Our target is YoeB, the toxin of a bacterial toxin-antitoxin pair, here from the Patescibacteria group.

Target sequence: MNICPLRKDLQKILEKYDIENKFIKQKRLFESDSFYPSLHTEKLQPTHLNIYSFRIDKKYRAIFIVTKNRDAEIIDINMHYQ

We start from this 67-residue minibinder: SEVEELLAAAEAAAAEPDAKRQKQALKSVHKRWRQIRRADPSLKEPTKEVEVILMDDALNFGFNGNQ

Here is the predicted structure of the unmutated complex.
Amino acid sequence: MNICPLRKDLQKILEKYDIENKFIKQKRLFESDSFYPSLHTEKLQPTHLNIYSFRIDKKYRAIFIVTKNRDAEIIDINMHYQ
Amino acid sequence: SEVEELLAAAEAAAAEPDAKRQKQALKSVHKRWRQIRRADPSLKEPTKEVEVILMDDALNFGFNGNQ
């Protein structure tokens, strides 16, 4: 599943947290296989909203939706809890 | 075609009412999906709908292989 071009505000968040290279690595894995084990791809609650996440590193996750073209659009970058 | 058969299998698996049978059927679909795309990378686009079906299931069953 391809990832849409990243919004500029999200790119700045990656830079702020110094996780750009980790995101690039995880993006390549996701585009090859969105179920690659280290991604820990999840569907977020409430499940009817169809919002998903994959792990960037130990602290951060990319939050995404699936577009009409069946591409992943990153909508947020959040700190992973628990 | 092989892609059409895979999509039909994915739709049938997602519609399975028994959670245990659904999980098993979606694992089989996932395995076929990977095999088909590995054998012919040009099928990446035609099999996207199957990937969307599998993605919906990954969270319902924790199928993504995490611990």

The site on the target combines a loop carrying D33, S34 and F35 with strands carrying Y52, F64, V66 and R70. It also takes in M1 and the stretch from H40 to K43. The binder faces it with helices 2 and 3 and a trailing loop. All structures and binding effects here come from calculation, not experiment. We compare each mutant with the template, the best design so far.

## Mutant 1

R34P+K44D+L59N is predicted to be severely damaging. In the template, R34 forms a salt bridge with target D33, L59 rests against target K43 and Y52, and K44 has no steady partner. The mutant cannot be placed reliably. Proline may disturb helix 2, and asparagine is a polar substitute for leucine, but we cannot separate these effects.

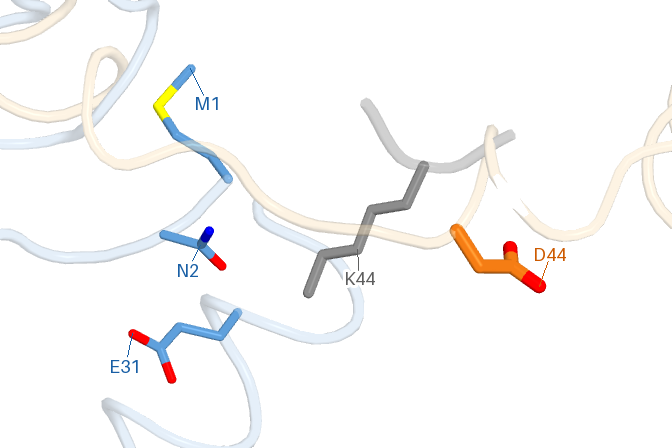
K44D, overlaid on the template's pose near target M1, N2 and E31, with the old side chain gray, the new orange and target residues blue. Dashes in these pictures mark polar contacts in a single prediction; the discussion ignores those that don't recur across predictions.

## Mutant 2

With R37M+V52A+M55Q+A58L, predicted binding is much weaker, and no convincing complex emerges. Binder R37 and A58 make little contact in the template, whereas V52 meets target R70 and M55 nestles among target M1, Y52 and F64. Shrinking the valine and making the methionine polar plausibly undermines that packing.

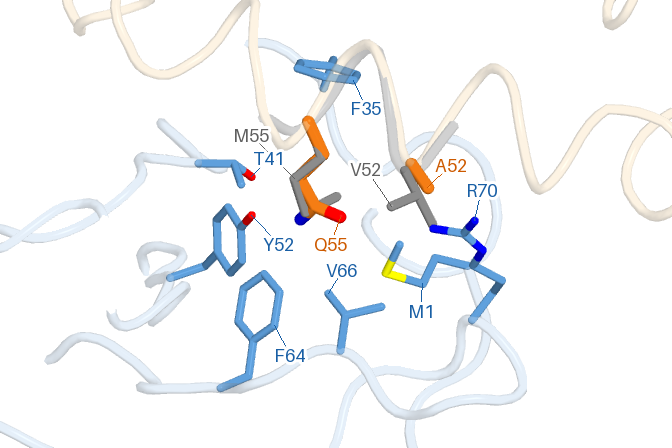
M55Q+V52A, with target M1, Y52, F64 and R70.

## Mutant 3

H30F+D56Q is expected to be a much stronger binder. Position 30 still lies against target F35, now with a less polar ring. Binder D56 only grazes the target, while Q56 makes a backbone hydrogen bond to target K43. Either replacement could be responsible, and both enter the template.

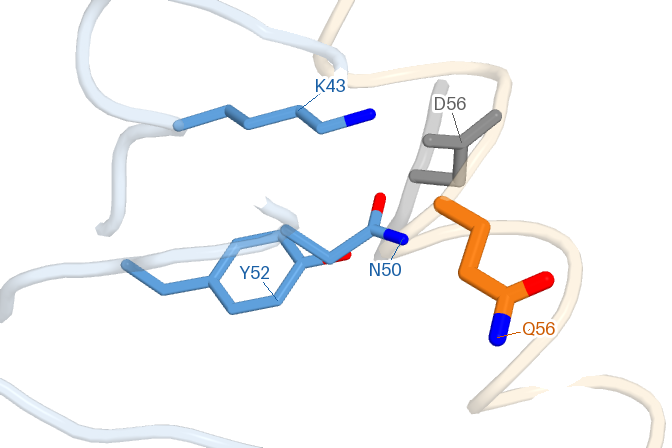
D56Q, with target K43, N50 and Y52.

## Mutant 4

Predicted binding is far weaker for R34H+E49D+Q56N+L59K. Binder D49 keeps the salt bridge to target R70, and N56 hydrogen-bonds to target K43. However, H34 loses the bridge to target D33, and K59 gives up leucine's packing against target F35, K43 and Y52. These losses look the likelier causes, though contacts also disappear elsewhere.

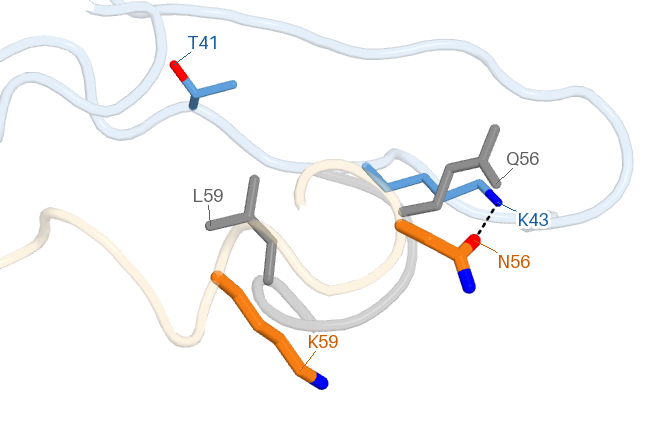
L59K+Q56N near target T41 and K43, with the template overlaid on the new pose.

## Mutant 5

K44Q+K48L+V52W is predicted to be advantageous. Position 44 loses its hydrogen bond to target E31. Position 48 gives up polar contacts, including a salt bridge to target D71, and lies against target M1 and R70. The larger W52 reaches target V66 as well as R70. Added nonpolar contact may outweigh the lost bonds, and all three replacements carry forward.

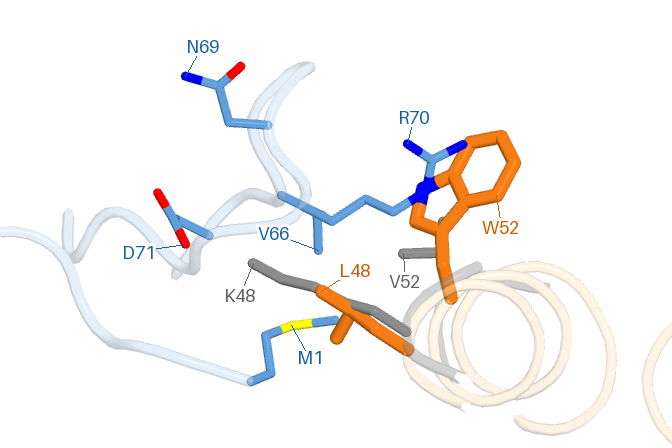
K48L+V52W, with target M1, V66, R70 and D71.

## Mutant 6

R34F+Q44N+L48Y+E49D is expected to be a much weaker binder, and its placement is uncertain. In the template, Q44 hardly engages, L48 meets target M1 and R70, and E49 pairs with that same arginine. Phenylalanine cannot reproduce the salt bridge from binder R34 to target D33, which offers one explanation.

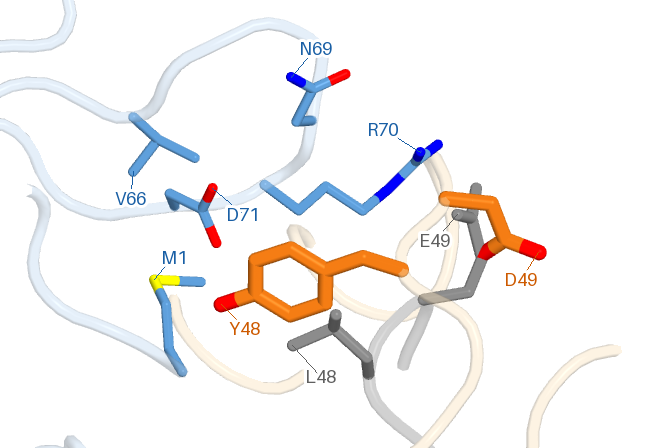
L48Y+E49D, overlaid on the template's pose near target M1, V66 and R70.

## Mutant 7

For R34Q+L48I+E49R+E51A, predicted binding is far weaker, with no dependable arrangement to inspect. The replacements remove the side chains that pair with target D33 and R70 and hydrogen-bond to target S34. Binder R49 might also repel target R70, since both are positive.

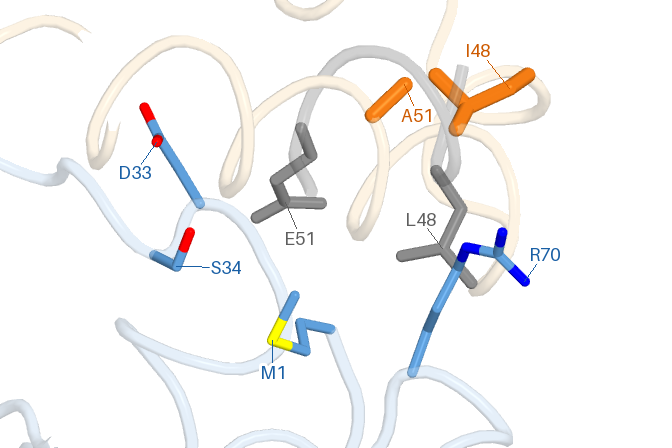
E51A+L48I, overlaid on the template's pose near target M1, D33, S34 and R70.

## Mutant 8

K23L+Q44K+P46A+L48K is expected to be a stronger binder, and it becomes the template. The restored K44 hydrogen-bonds to target N2 and the backbone of E31, where glutamine only brushes the surface. The restored K48 gives up leucine's packing, and positions 23 and 46 have no steady contact before or after. Elsewhere, binder E51, M55 and N60 gain contacts with target M1, F35 and K43, respectively. K44 is a plausible contributor, but effects on the binder's helices could matter too.

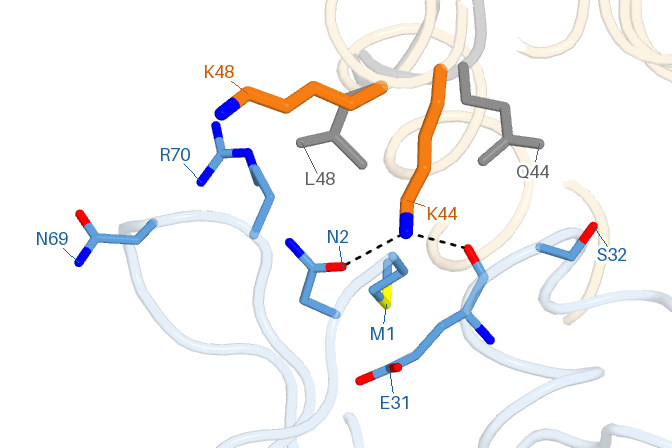
Q44K+L48K, with target M1, N2, E31, N69 and R70.

## Mutant 9

F30W+E49D+L54H+Q56Y is predicted to be highly damaging. The template's F30 and L54 both touch target F35, while E49 and Q56 engage target R70 and K43. A bulkier ring and a polar histidine may fit poorly around that target phenylalanine, but the modelled complex is too uncertain to tell.

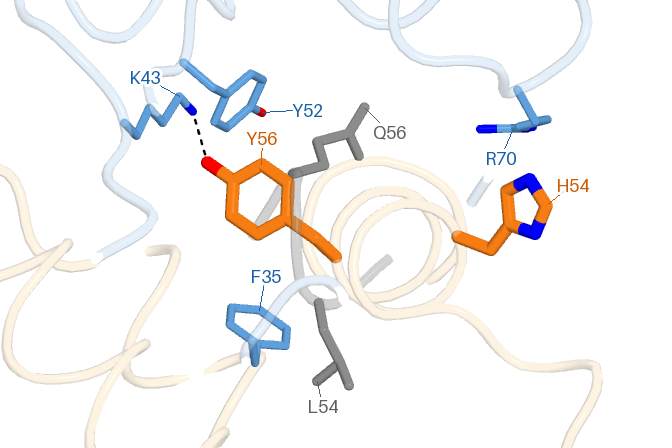
Q56Y+L54H, with target F35, K43, Y52 and R70.

## Mutant 10

With F30L+E45R+E49A+L59Y, we expect a far weaker binder, and we get no trustworthy placement. Alanine cannot keep the salt bridge to target R70. Tyrosine may also be too large for the space L59 occupies among target F35, T41, E42, K43 and Y52.

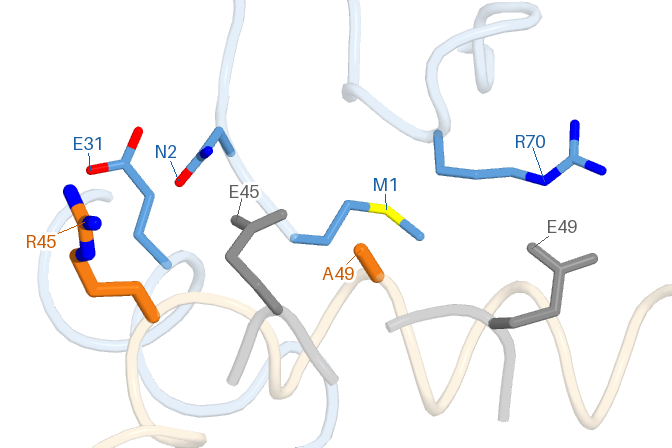
E45R+E49A, overlaid on the template's pose near target M1, N2, E31 and R70.

## Mutant 11

E45S+N60W+N64M is predicted to be very damaging. Position 45 has little contact either way. Binder W60 and M64 both reach target F35, but the asparagines' hydrogen bonds to target K43 and the backbone of T41 vanish, along with contacts elsewhere. Extra hydrophobic bulk apparently does not compensate.

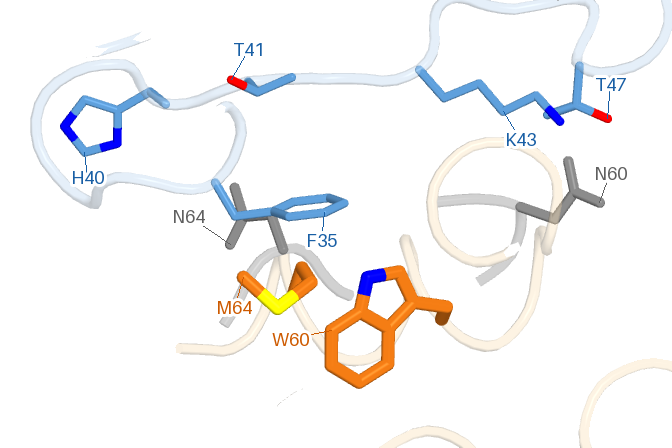
N64M+N60W, with target F35, T41 and K43.

## Mutant 12

Predicted binding is much weaker with R34I+E49D+Q56N+N66T. Binder D49 still pairs with target R70, but I34 loses the links to target D33 and F35, N56 merely skims target K43, and T66 lets go of target P37 and H40. The cost may be spread across these polar contacts.

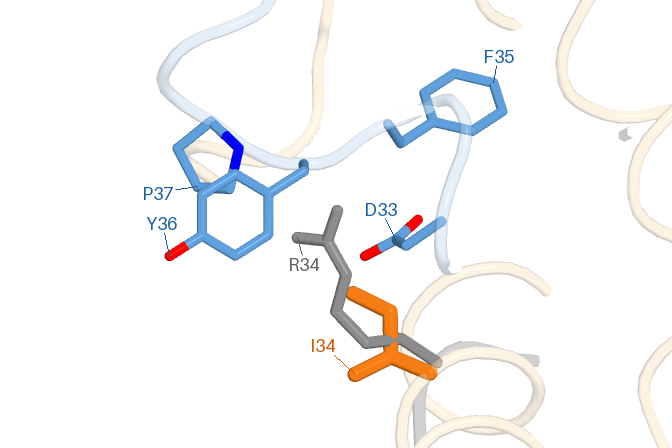
R34I, with target D33, F35, Y36 and P37.

## Mutant 13

F30L+W52V+Q56K+L59A is expected to be a far weaker binder. L30 still touches target F35, and K56 keeps the backbone bond to target K43. But V52 no longer reaches target V66, and A59 retains only target K43 among leucine's partners. The smaller side chains probably leave the interface underfilled.

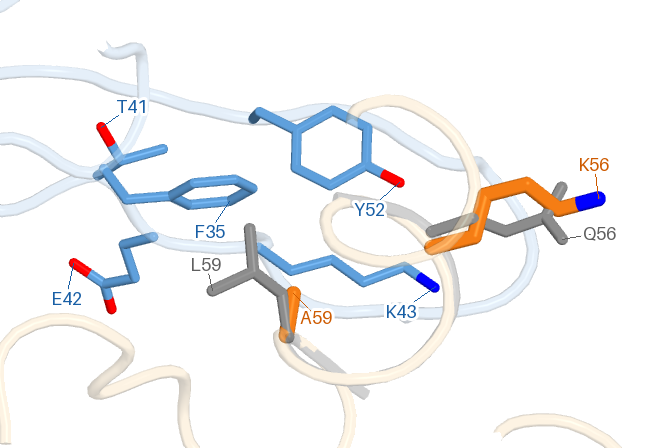
L59A+Q56K, with target F35, K43 and Y52.

## Mutant 14

E51V+W52F+L59F+F63M is predicted to be strongly damaging. Binder F52 and F59 keep their predecessors' partners, and position 63 stays peripheral. V51 lies against target M1 and F35 but loses glutamate's hydrogen bonds to target M1 and S34. That loss may matter, although the contacts do not single out a cause.

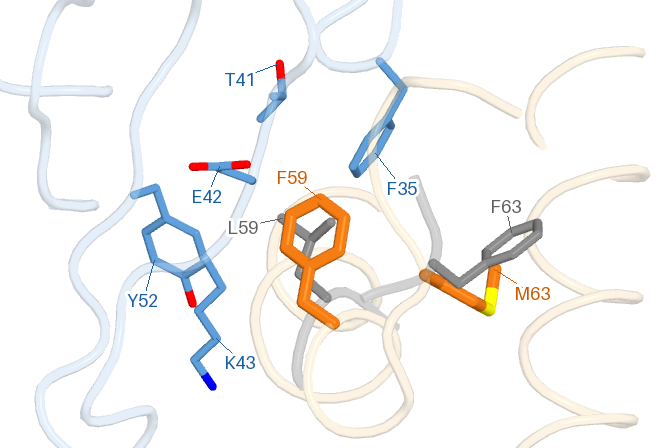
L59F+F63M, with target F35, K43 and Y52.

## Mutant 15

L54R+N64S gives much weaker predicted binding and no well-defined complex. Arginine puts a charge where leucine meets the ring of target F35. Serine may be too short to keep asparagine's hydrogen bond to the backbone of target T41. Either could explain the result.

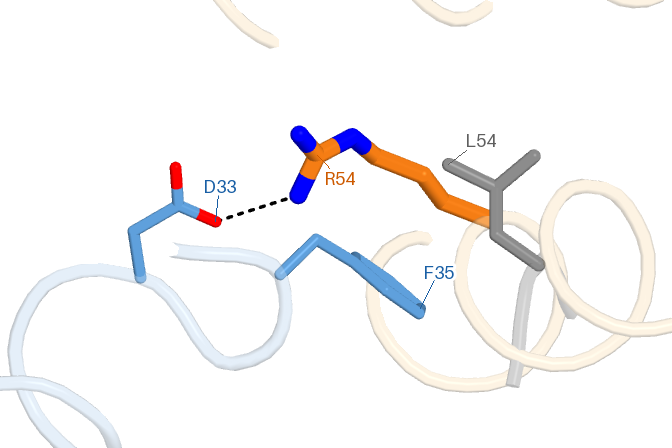
L54R, with target D33 and F35.

## Mutant 16

R34E+K48A+N64K is predicted to be severely damaging. None of the new side chains holds a steady contact. K48 has little to lose, but position 64 drops its bond to target T41, and position 34 trades its salt bridge with target D33 for a like charge that may repel.

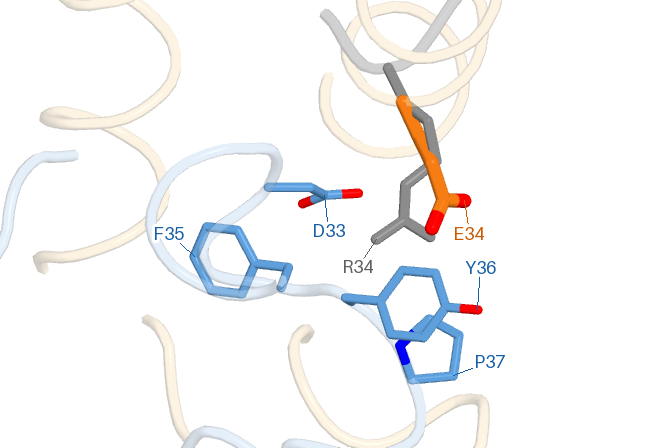
R34E, with target D33, F35, Y36 and P37.

## Mutant 17

From R34M+R37L+E49G+L59I we expect a much weaker binder, whose position on the target is unresolved. The partners of target D33 and R70 are gone, as is the arginine that hydrogen-bonds to the backbone of target S32. Glycine may also loosen helix 3, and the effect of isoleucine alone is unknown.

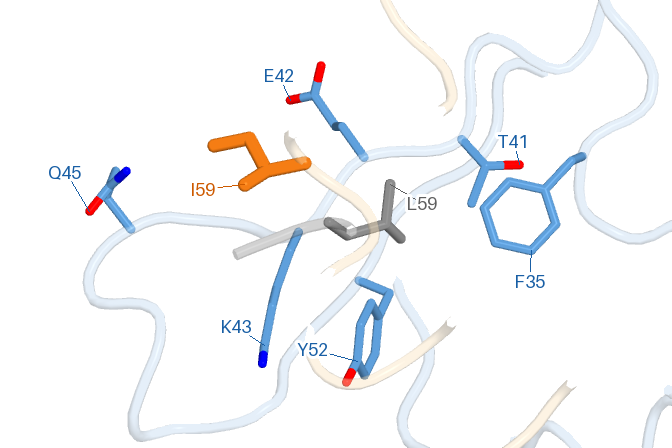
L59I, overlaid on the template's pose near target F35, K43 and Y52.

## What the target wants

The best design is mutant 8, which differs from the start by K23L+H30F+P46A+V52W+D56Q. Its predicted binding is much stronger than the starting design's, and its interface is modelled with confidence.

Final sequence: SEVEELLAAAEAAAAEPDAKRQLQALKSVFKRWRQIRRADPSLKEATKEVEWILMQDALNFGFNGNQ

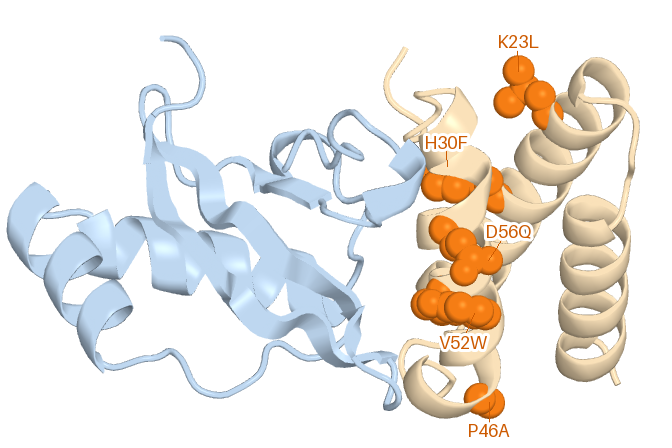
The final complex, with the target pale blue, the binder pale orange and side chains that differ from the start as orange spheres.

Because replacements always come in groups, our lessons about single positions are inferences. The predictions favor a hydrophobic cluster around target F35, built from binder F30, W33, L54, M55 and L59. The last two also meet target Y52, and a large ring at binder position 52 covers target V66 and R70.

Around that core, they favor complementary charges: binder R34 for target D33, and binder E49 for target R70. Hydrogen bonds complete the interface, from binder R37, K44 and E51 to the target's N-terminus and residues 31 to 34, and from binder Q56, N60, N64 and N66 to the target's stretch from P37 to K43.

The predictions argue against removing those salt bridges, putting polar or charged residues in the core, resizing binder L59, or trading hydrogen-bonding side chains for hydrophobic ones.